Target sequence, a cold shock domain-containing protein from the Terrabacteria group: MARGKIKRIFAERGYGFIRLEDNSEVFFHRSSVKDTAFESLAEGQEVEVQVQSAARGPRASEVKPVQEQSRT

Starting binder sequence, a nanobody (VHH): QVQLVESGGGLVQAGGSLRLSCAASGATIIDMYMTWFRQAPGKEREFVAAVNGFTGGTTYLPSVKGRFTISRDNAKNTVYLQMSSLKPEDTAVYYCGGFIVEEYDEPGNDFYWGQGTQVTVSS

Folding the sequences together gives this model.
């Protein structure tokens, strides 16, 4: 799993783009969103991402919110 | 209606450089997610690099990162792939591809492909 931030969401189309920590950018489709609803994701939100190669380029096979450890 | 036309392929010795061009018509590249792929004989088509016209973001195949650079000339509506430090394993037909970001439908036929340009790297 890689860490990234949602760069852009096209909510009416059901997809978006994530900027990863290595400055690459990966496409994601709503069907790959886990542990939350696609509609609850926001631009700038941190996510964990599994990336795979696909016929139309690299894309997220899994996108889920970052799990926080208790700090307090 | 969107057409992508590649050019700039050829024969080059190992260690050499080439610049590929992808001229787009029927849409402006600032609205598109533009990609380069390659396919060597007997192998599956492989992603090489992409640039997102909306975000400016780029992505590279790990084996070409640092050797290849994707760039754009918006006035000419053209995307480039500058290839350096070429190796024989970079030999392939290189394809330009892409989609209009706000019109793309994953199940649909809205992904456009060029016809390809041959790159041959001799040892």

The site lay across the target's β-strands, where Phe10, Tyr15, Phe17 and Phe27 formed an exposed aromatic patch. Around it sat polar and charged target residues, including Lys7, Arg8, Glu25, His29 and Arg59 on the strands and Arg13 and Arg56 in loops.

The starting nanobody covered the patch mostly with its third binding loop, CDR3, joined by Tyr33 from CDR1. CDR2 hydrogen-bonded to target Glu25, while framework residues Phe37 and Phe47 rested against the target stretch from Ala55 to Pro58.

Numbering runs sequentially along each chain and follows no antibody scheme, and residues belong to the binder unless identified as the target's. All structures here were modeled, and the effects on binding are computed estimates that have not been tested experimentally.

## Candidate 1: Positions 103 and 104

Glu103→Trp and Tyr104→Gln, both in CDR3, were predicted to be harmful compared with the starting design. Glu103 had only grazed target Arg13, but Tyr104 had packed against target Tyr15 and Phe27 and hydrogen-bonded to target Arg56. Losing that ring is a plausible cause, although the candidate could not be placed reliably on the target, leaving its new contacts unknown.

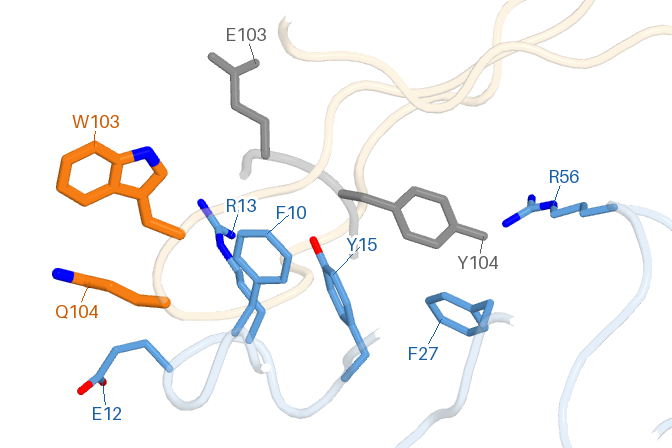
Tyr104→Gln and Glu103→Trp laid onto the earlier pose near target Arg13, Tyr15, Phe27 and Arg56, with old side chains gray, new ones orange and target residues blue. Only one of the repeated predictions is pictured each time, with dashes for its possible hydrogen bonds; the discussion ignores those that don't recur across predictions.

## Candidate 2: Two glutamines

Phe54→Gln in CDR2 and Glu106→Gln in CDR3 left predicted affinity about the same. Position 54 kept touching target Phe10 but let go of target Arg8, and position 106 lost its contacts, including a salt bridge to target Arg59. Neighbors may have compensated: Thr55 picked up target Arg8, Val101 packed against target Tyr15, and Tyr104 moved its hydrogen bond from target Arg56 to Arg59. The starting design remained the current lead.

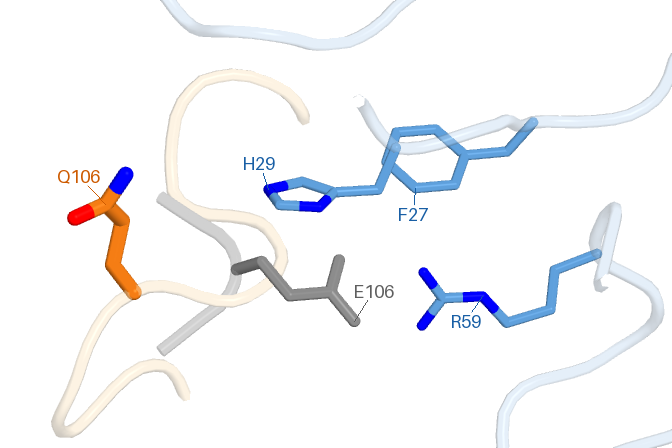
Glu106→Gln beside target Phe27, His29 and Arg59.

## Candidate 3: Rings at 54 and 106

The pairing of Phe54→Trp with Glu106→His was computed to be unfavorable. No dependable pose emerged. Because the glutamine pair had given up the same salt bridge without a net penalty, the trouble may have been fitting the new rings, whether beside target Arg8 and Phe10 or near target His29.

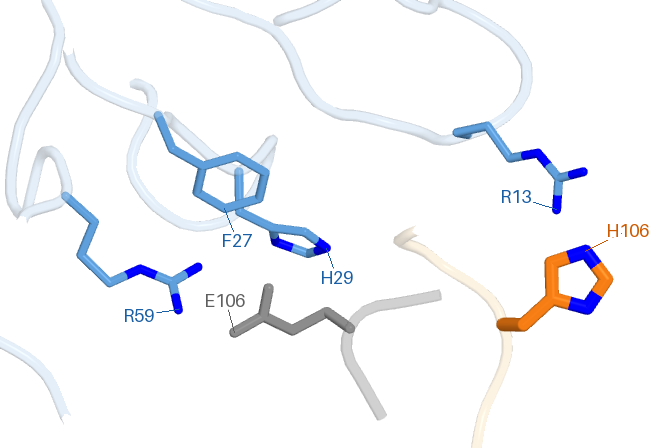
Glu106→His laid onto the earlier pose near target Phe27, His29 and Arg59.

## Candidate 4: Positions 55 and 104

With Thr55→Tyr and Tyr104→Pro, the nanobody was expected to be a weaker binder. Thr55 in CDR2 had leaned on target Lys7 and hydrogen-bonded to target Glu25, a short reach that tyrosine may not reproduce. Proline removed an aromatic ring and would also constrain the CDR3 backbone. The binding geometry was too uncertain to confirm either explanation.

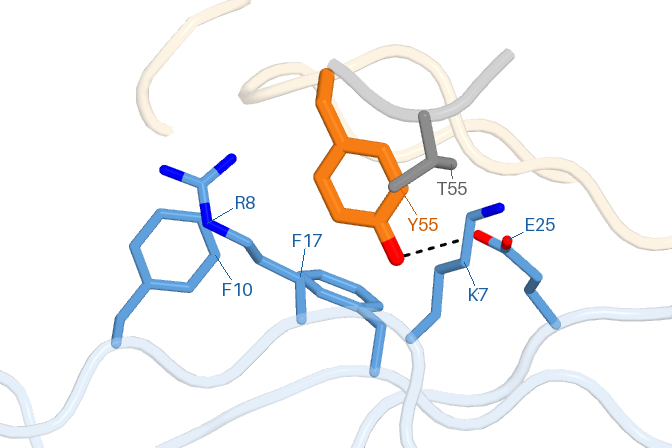
Thr55→Tyr among target Lys7, Arg8, Phe10, Phe17 and Glu25.

## Candidate 5: Charges at 55 and 111

Predicted affinity decreased with Thr55→Arg and Phe111→Glu. On paper, these charges complemented target Glu25 and Arg56, but no trustworthy pose showed such pairing. The new arginine may have been repelled by target Lys7, and glutamate took away the CDR3 ring that had lain against target Arg56.

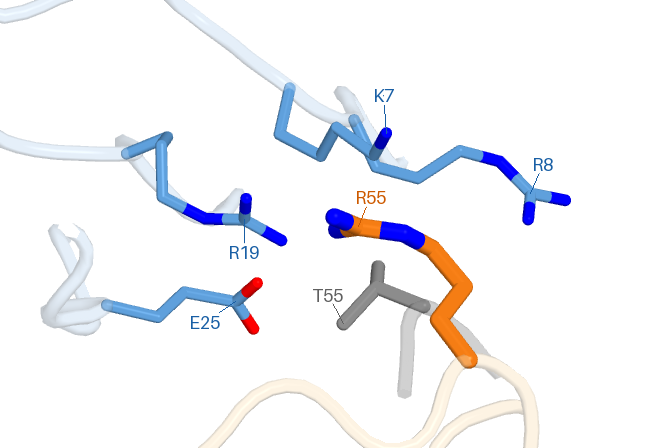
Thr55→Arg laid onto the earlier pose near target Lys7, Arg8, Arg19 and Glu25.

## Candidate 6: Positions 33 and 99

Tyr33→Asp in CDR1 and Phe99→Gly in CDR3 were predicted to be very harmful. Both original rings had packed against target Phe17. The new arrangement could not be established, but a short acid and a residue with no side chain would probably cover that hydrophobic surface poorly.

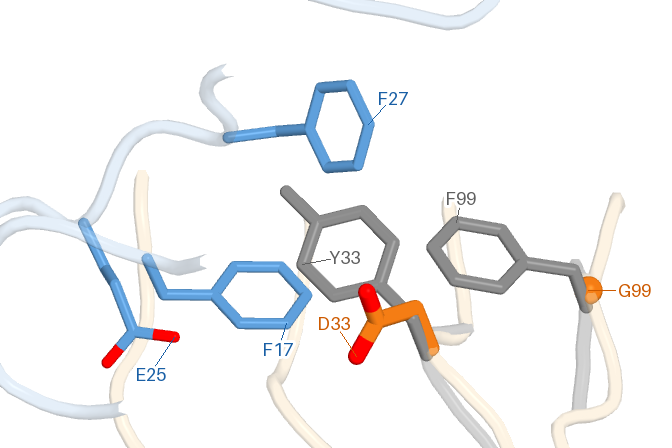
Tyr33→Asp and Phe99→Gly laid onto the earlier pose near target Phe17, Glu25 and Phe27.

## Candidate 7: Positions 54 and 100

Together, Phe54→Met and Ile100→Val were computed to be favorable. Met54 retained the packing against target Phe10 but not Arg8. In CDR3, Val100 just brushed target Tyr15, where isoleucine had made no steady contact. A flexible hydrophobic chain at 54 may suit this edge of the patch, though the contacts do not clearly explain the gain. Both substitutions were carried forward in the current lead.

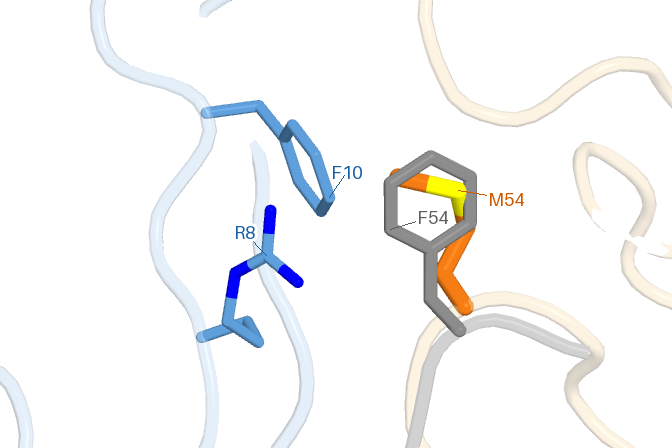
Phe54→Met beside target Arg8 and Phe10.

## Candidate 8: Positions 99 and 104

Phe99→Tyr with Tyr104→Thr decreased predicted affinity. In the current lead, Phe99 packed against target Phe17 and Phe27, whereas Tyr99 only skimmed them. Thr104 kept the backbone hydrogen bond to target Tyr15 but lost the ring's packing and the bond to target Arg56. Thinner coverage of the patch apparently outweighed a new hydrogen bond from Lys65 to the backbone of target Asp22.

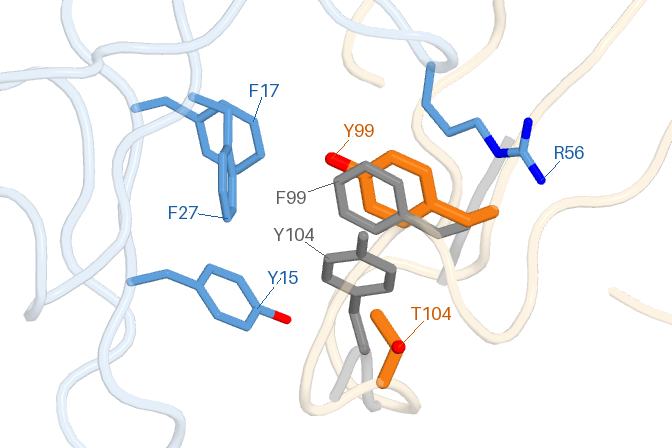
Tyr104→Thr and Phe99→Tyr with target Tyr15, Phe17, Phe27 and Arg56.

## Candidate 9: Positions 99 and 111

The candidate carrying Phe99→Trp and Phe111→Tyr was expected to be a much stronger binder. Both positions kept their partners: Trp99 lay against target Phe17 and Phe27, and Tyr111 against target Arg56. Meanwhile, Tyr104 switched its hydrogen bond from target Arg56 to Arg59.

Tryptophan's broader face may cover two phenylalanines more fully, and tyrosine's electron-rich ring is a good partner for arginine. Their contributions could not be separated, and both joined the current lead.

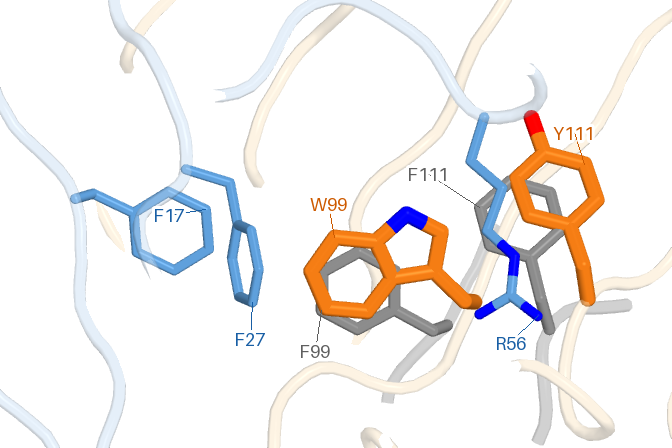
Phe99→Trp and Phe111→Tyr with target Phe17, Phe27 and Arg56.

## Candidate 10: Positions 54 and 101

Predicted affinity decreased sharply with Met54→Arg and Val101→Tyr. Met54 had touched target Phe10, while Val101 in CDR3 had nestled against target Phe10 and Phe17. Added positive charge near target Arg8, or added bulk over the patch, could have disturbed that fit, but modeling gave no reliable pose to check.

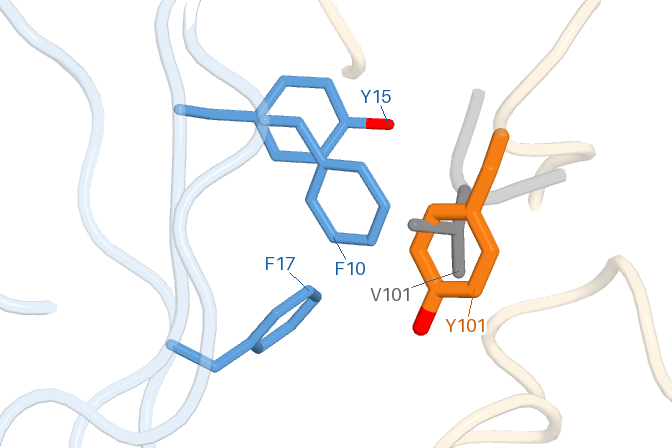
Val101→Tyr with target Phe10, Tyr15 and Phe17.

## Candidate 11: Positions 56 and 101

Combining Gly56→Ile in CDR2 with Val101→Tyr was computed to be strongly unfavorable. Position 56 made no steady contact before or after, and Tyr101 kept valine's partners. The losses appeared elsewhere: Thr58 lost its backbone-to-backbone hydrogen bond with target Glu25, and Glu102 came away from target Phe10. Either larger side chain might have nudged the loops out of position.

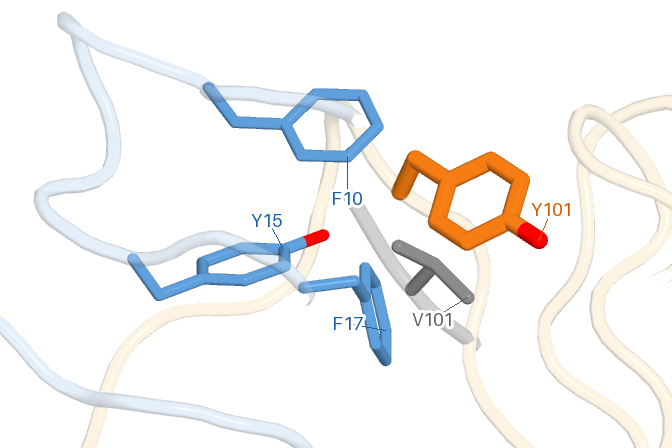
Val101→Tyr beside the rings of target Phe10, Tyr15 and Phe17.

## Candidate 12: Positions 58 and 104

Thr58→Asn and Tyr104→Phe were predicted to be very harmful. Asn58 lacked the backbone bond to target Glu25 and made only glancing contact along that strand. Phe104, with no hydroxyl, could not hydrogen-bond to target Arg59 as tyrosine had. It also lost target Phe27 and merely brushed target Arg13 and Tyr15. The hydroxyl may help seat the ring, though the change at 58 clouds that inference.

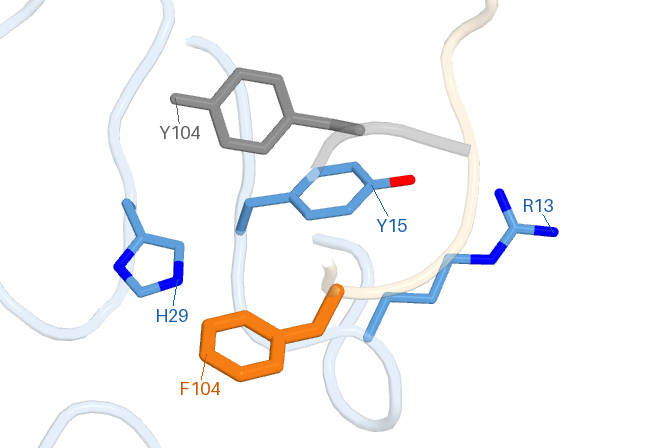
Tyr104→Phe near target Arg13, Tyr15 and His29, with the old binder laid onto the new pose.

## Candidate 13: Positions 109 and 111

A much weaker binder was expected from Asn109→Glu and Tyr111→Phe in CDR3. Asn109 had lightly touched target Arg56, yet Glu109 formed no steady contact despite its complementary charge. Phe111 still packed against that arginine, while the Thr58 backbone bond to target Glu25 disappeared. The result fits a preference for tyrosine at 111 without isolating it, and the local contacts hardly explain its size.

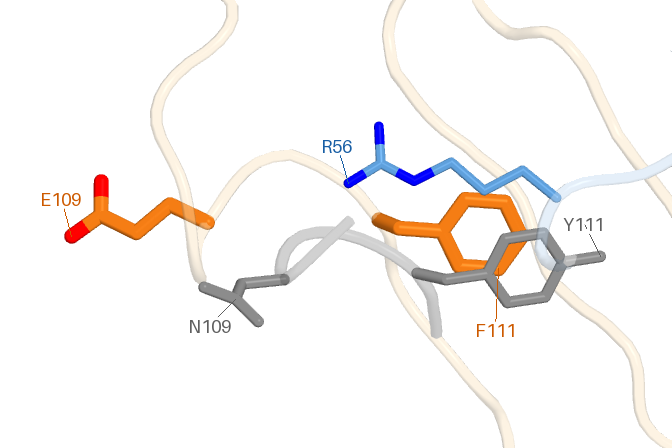
Tyr111→Phe and Asn109→Glu near target Arg56.

## Candidate 14: Positions 103 and 105

Glu103→Asp and Asp105→Phe brought a large decrease in predicted affinity. The shorter Asp103 lost faint contacts with target Arg13 and Tyr15. Phe105 gained packing against target Tyr15 and His29, where aspartate had only grazed target Arg56. These contacts do not account for the decrease, though removing an acid beside an arginine-rich rim may have mattered.

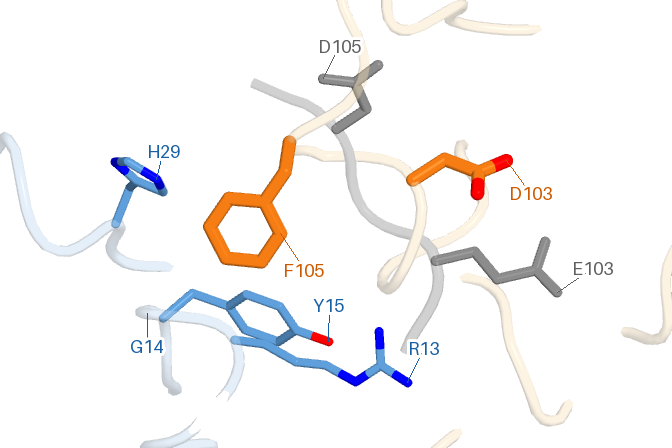
Asp105→Phe and Glu103→Asp with target Arg13, Gly14, Tyr15 and His29.

## Candidate 15: Positions 58 and 101

Thr58→Ala plus Val101→Phe was computed to be highly unfavorable. Ala58 lost the backbone bond to target Glu25. Phe101 left target Phe10 and spread across target Tyr15, Phe17 and Phe27, while Tyr33 and Trp99 both lost their packing against target Phe17. The new ring seems to have displaced its own neighbors, and gains such as a salt bridge from Glu102 to target Arg13 did not make up the difference.

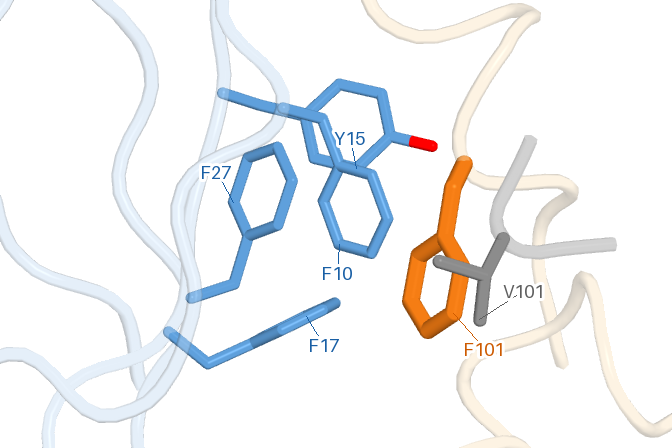
Val101→Phe among target Phe10, Tyr15, Phe17 and Phe27.

## Candidate 16: Positions 99 and 106

With Trp99→Ala and Glu106→Arg, predicted affinity decreased greatly. Neither new residue held a steady contact. Alanine was presumably too small to reach target Phe17 and Phe27, and arginine put a like charge where glutamate had paired with target Arg59. Asp105 took over that salt bridge, while Tyr104 lost its bond to target Arg59 and bonded to target Arg56 instead.

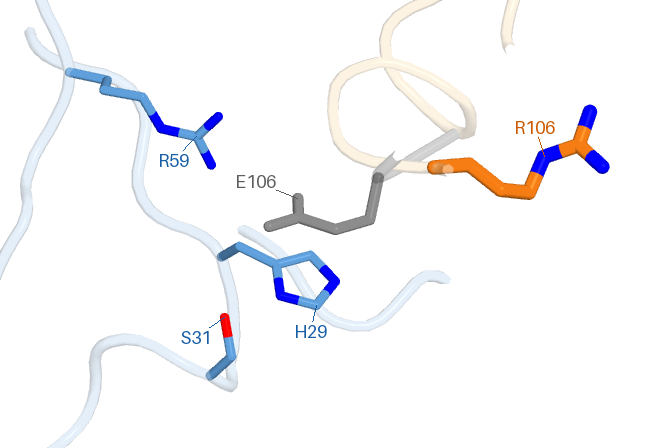
Glu106→Arg near target His29, Ser31 and Arg59.

## Candidate 17: Positions 107 and 110

Pro107→Asp and Asp110→Asn, both in CDR3, were predicted to be helpful. Pro107 had grazed target Arg56 and Asp110 had formed a salt bridge with it, yet neither replacement made steady contact. The gain is therefore unexplained by their contacts. Removing proline may have let the loop settle differently while the pair preserved its net charge. Both substitutions were kept.

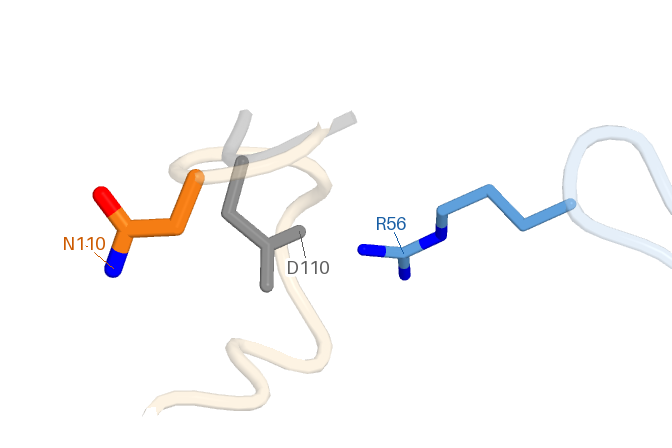
Asp110→Asn near target Arg56.

## What this target wants

Candidate 17 was the best design overall and was expected to be a much stronger binder than the start, with a confidently modeled interface. It carried Phe54→Met, Phe99→Trp, Ile100→Val, Pro107→Asp, Asp110→Asn and Phe111→Tyr.

Final sequence: QVQLVESGGGLVQAGGSLRLSCAASGATIIDMYMTWFRQAPGKEREFVAAVNGMTGGTTYLPSVKGRFTISRDNAKNTVYLQMSSLKPEDTAVYYCGGWVVEEYDEDGNNYYWGQGTQVTVSS

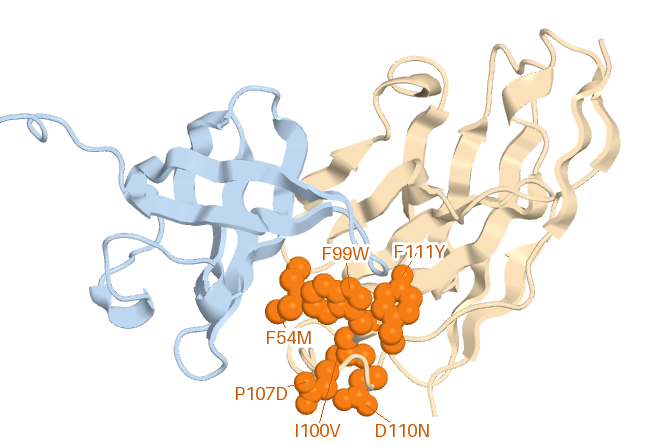
The whole final complex, with the target pale blue, the binder pale orange and side chains that differ from the start as orange spheres.

The predictions favor a closely fitted cover for the target's aromatic patch: Tyr33 and Trp99 on target Phe17, Trp99 and Tyr104 on target Phe27, and Met54 and a compact Val101 on target Phe10. At the rim, they favor Tyr111 against target Arg56, with the Tyr104 hydroxyl and acidic Glu106 facing target Arg59, although glutamine at 106 was tolerated in one pairing. Small polar residues in CDR2 (Asn52, Thr55, Thr58 and Thr59) held target Glu25 through side-chain and backbone hydrogen bonds, and framework Phe37 and Phe47 supported the target from Arg56 to Pro58.

Since substitutions always came in pairs, each single-position preference is an inference. With that caution, the predictions argue against small residues at 99, aromatic rings at 101, bulky residues at 55, replacing Tyr104, and disturbing the Thr58 backbone bond. They also give no support to adding arginine near this target's positive rim. Above all, they favor improving the fit of existing contacts while leaving neighboring ones in place.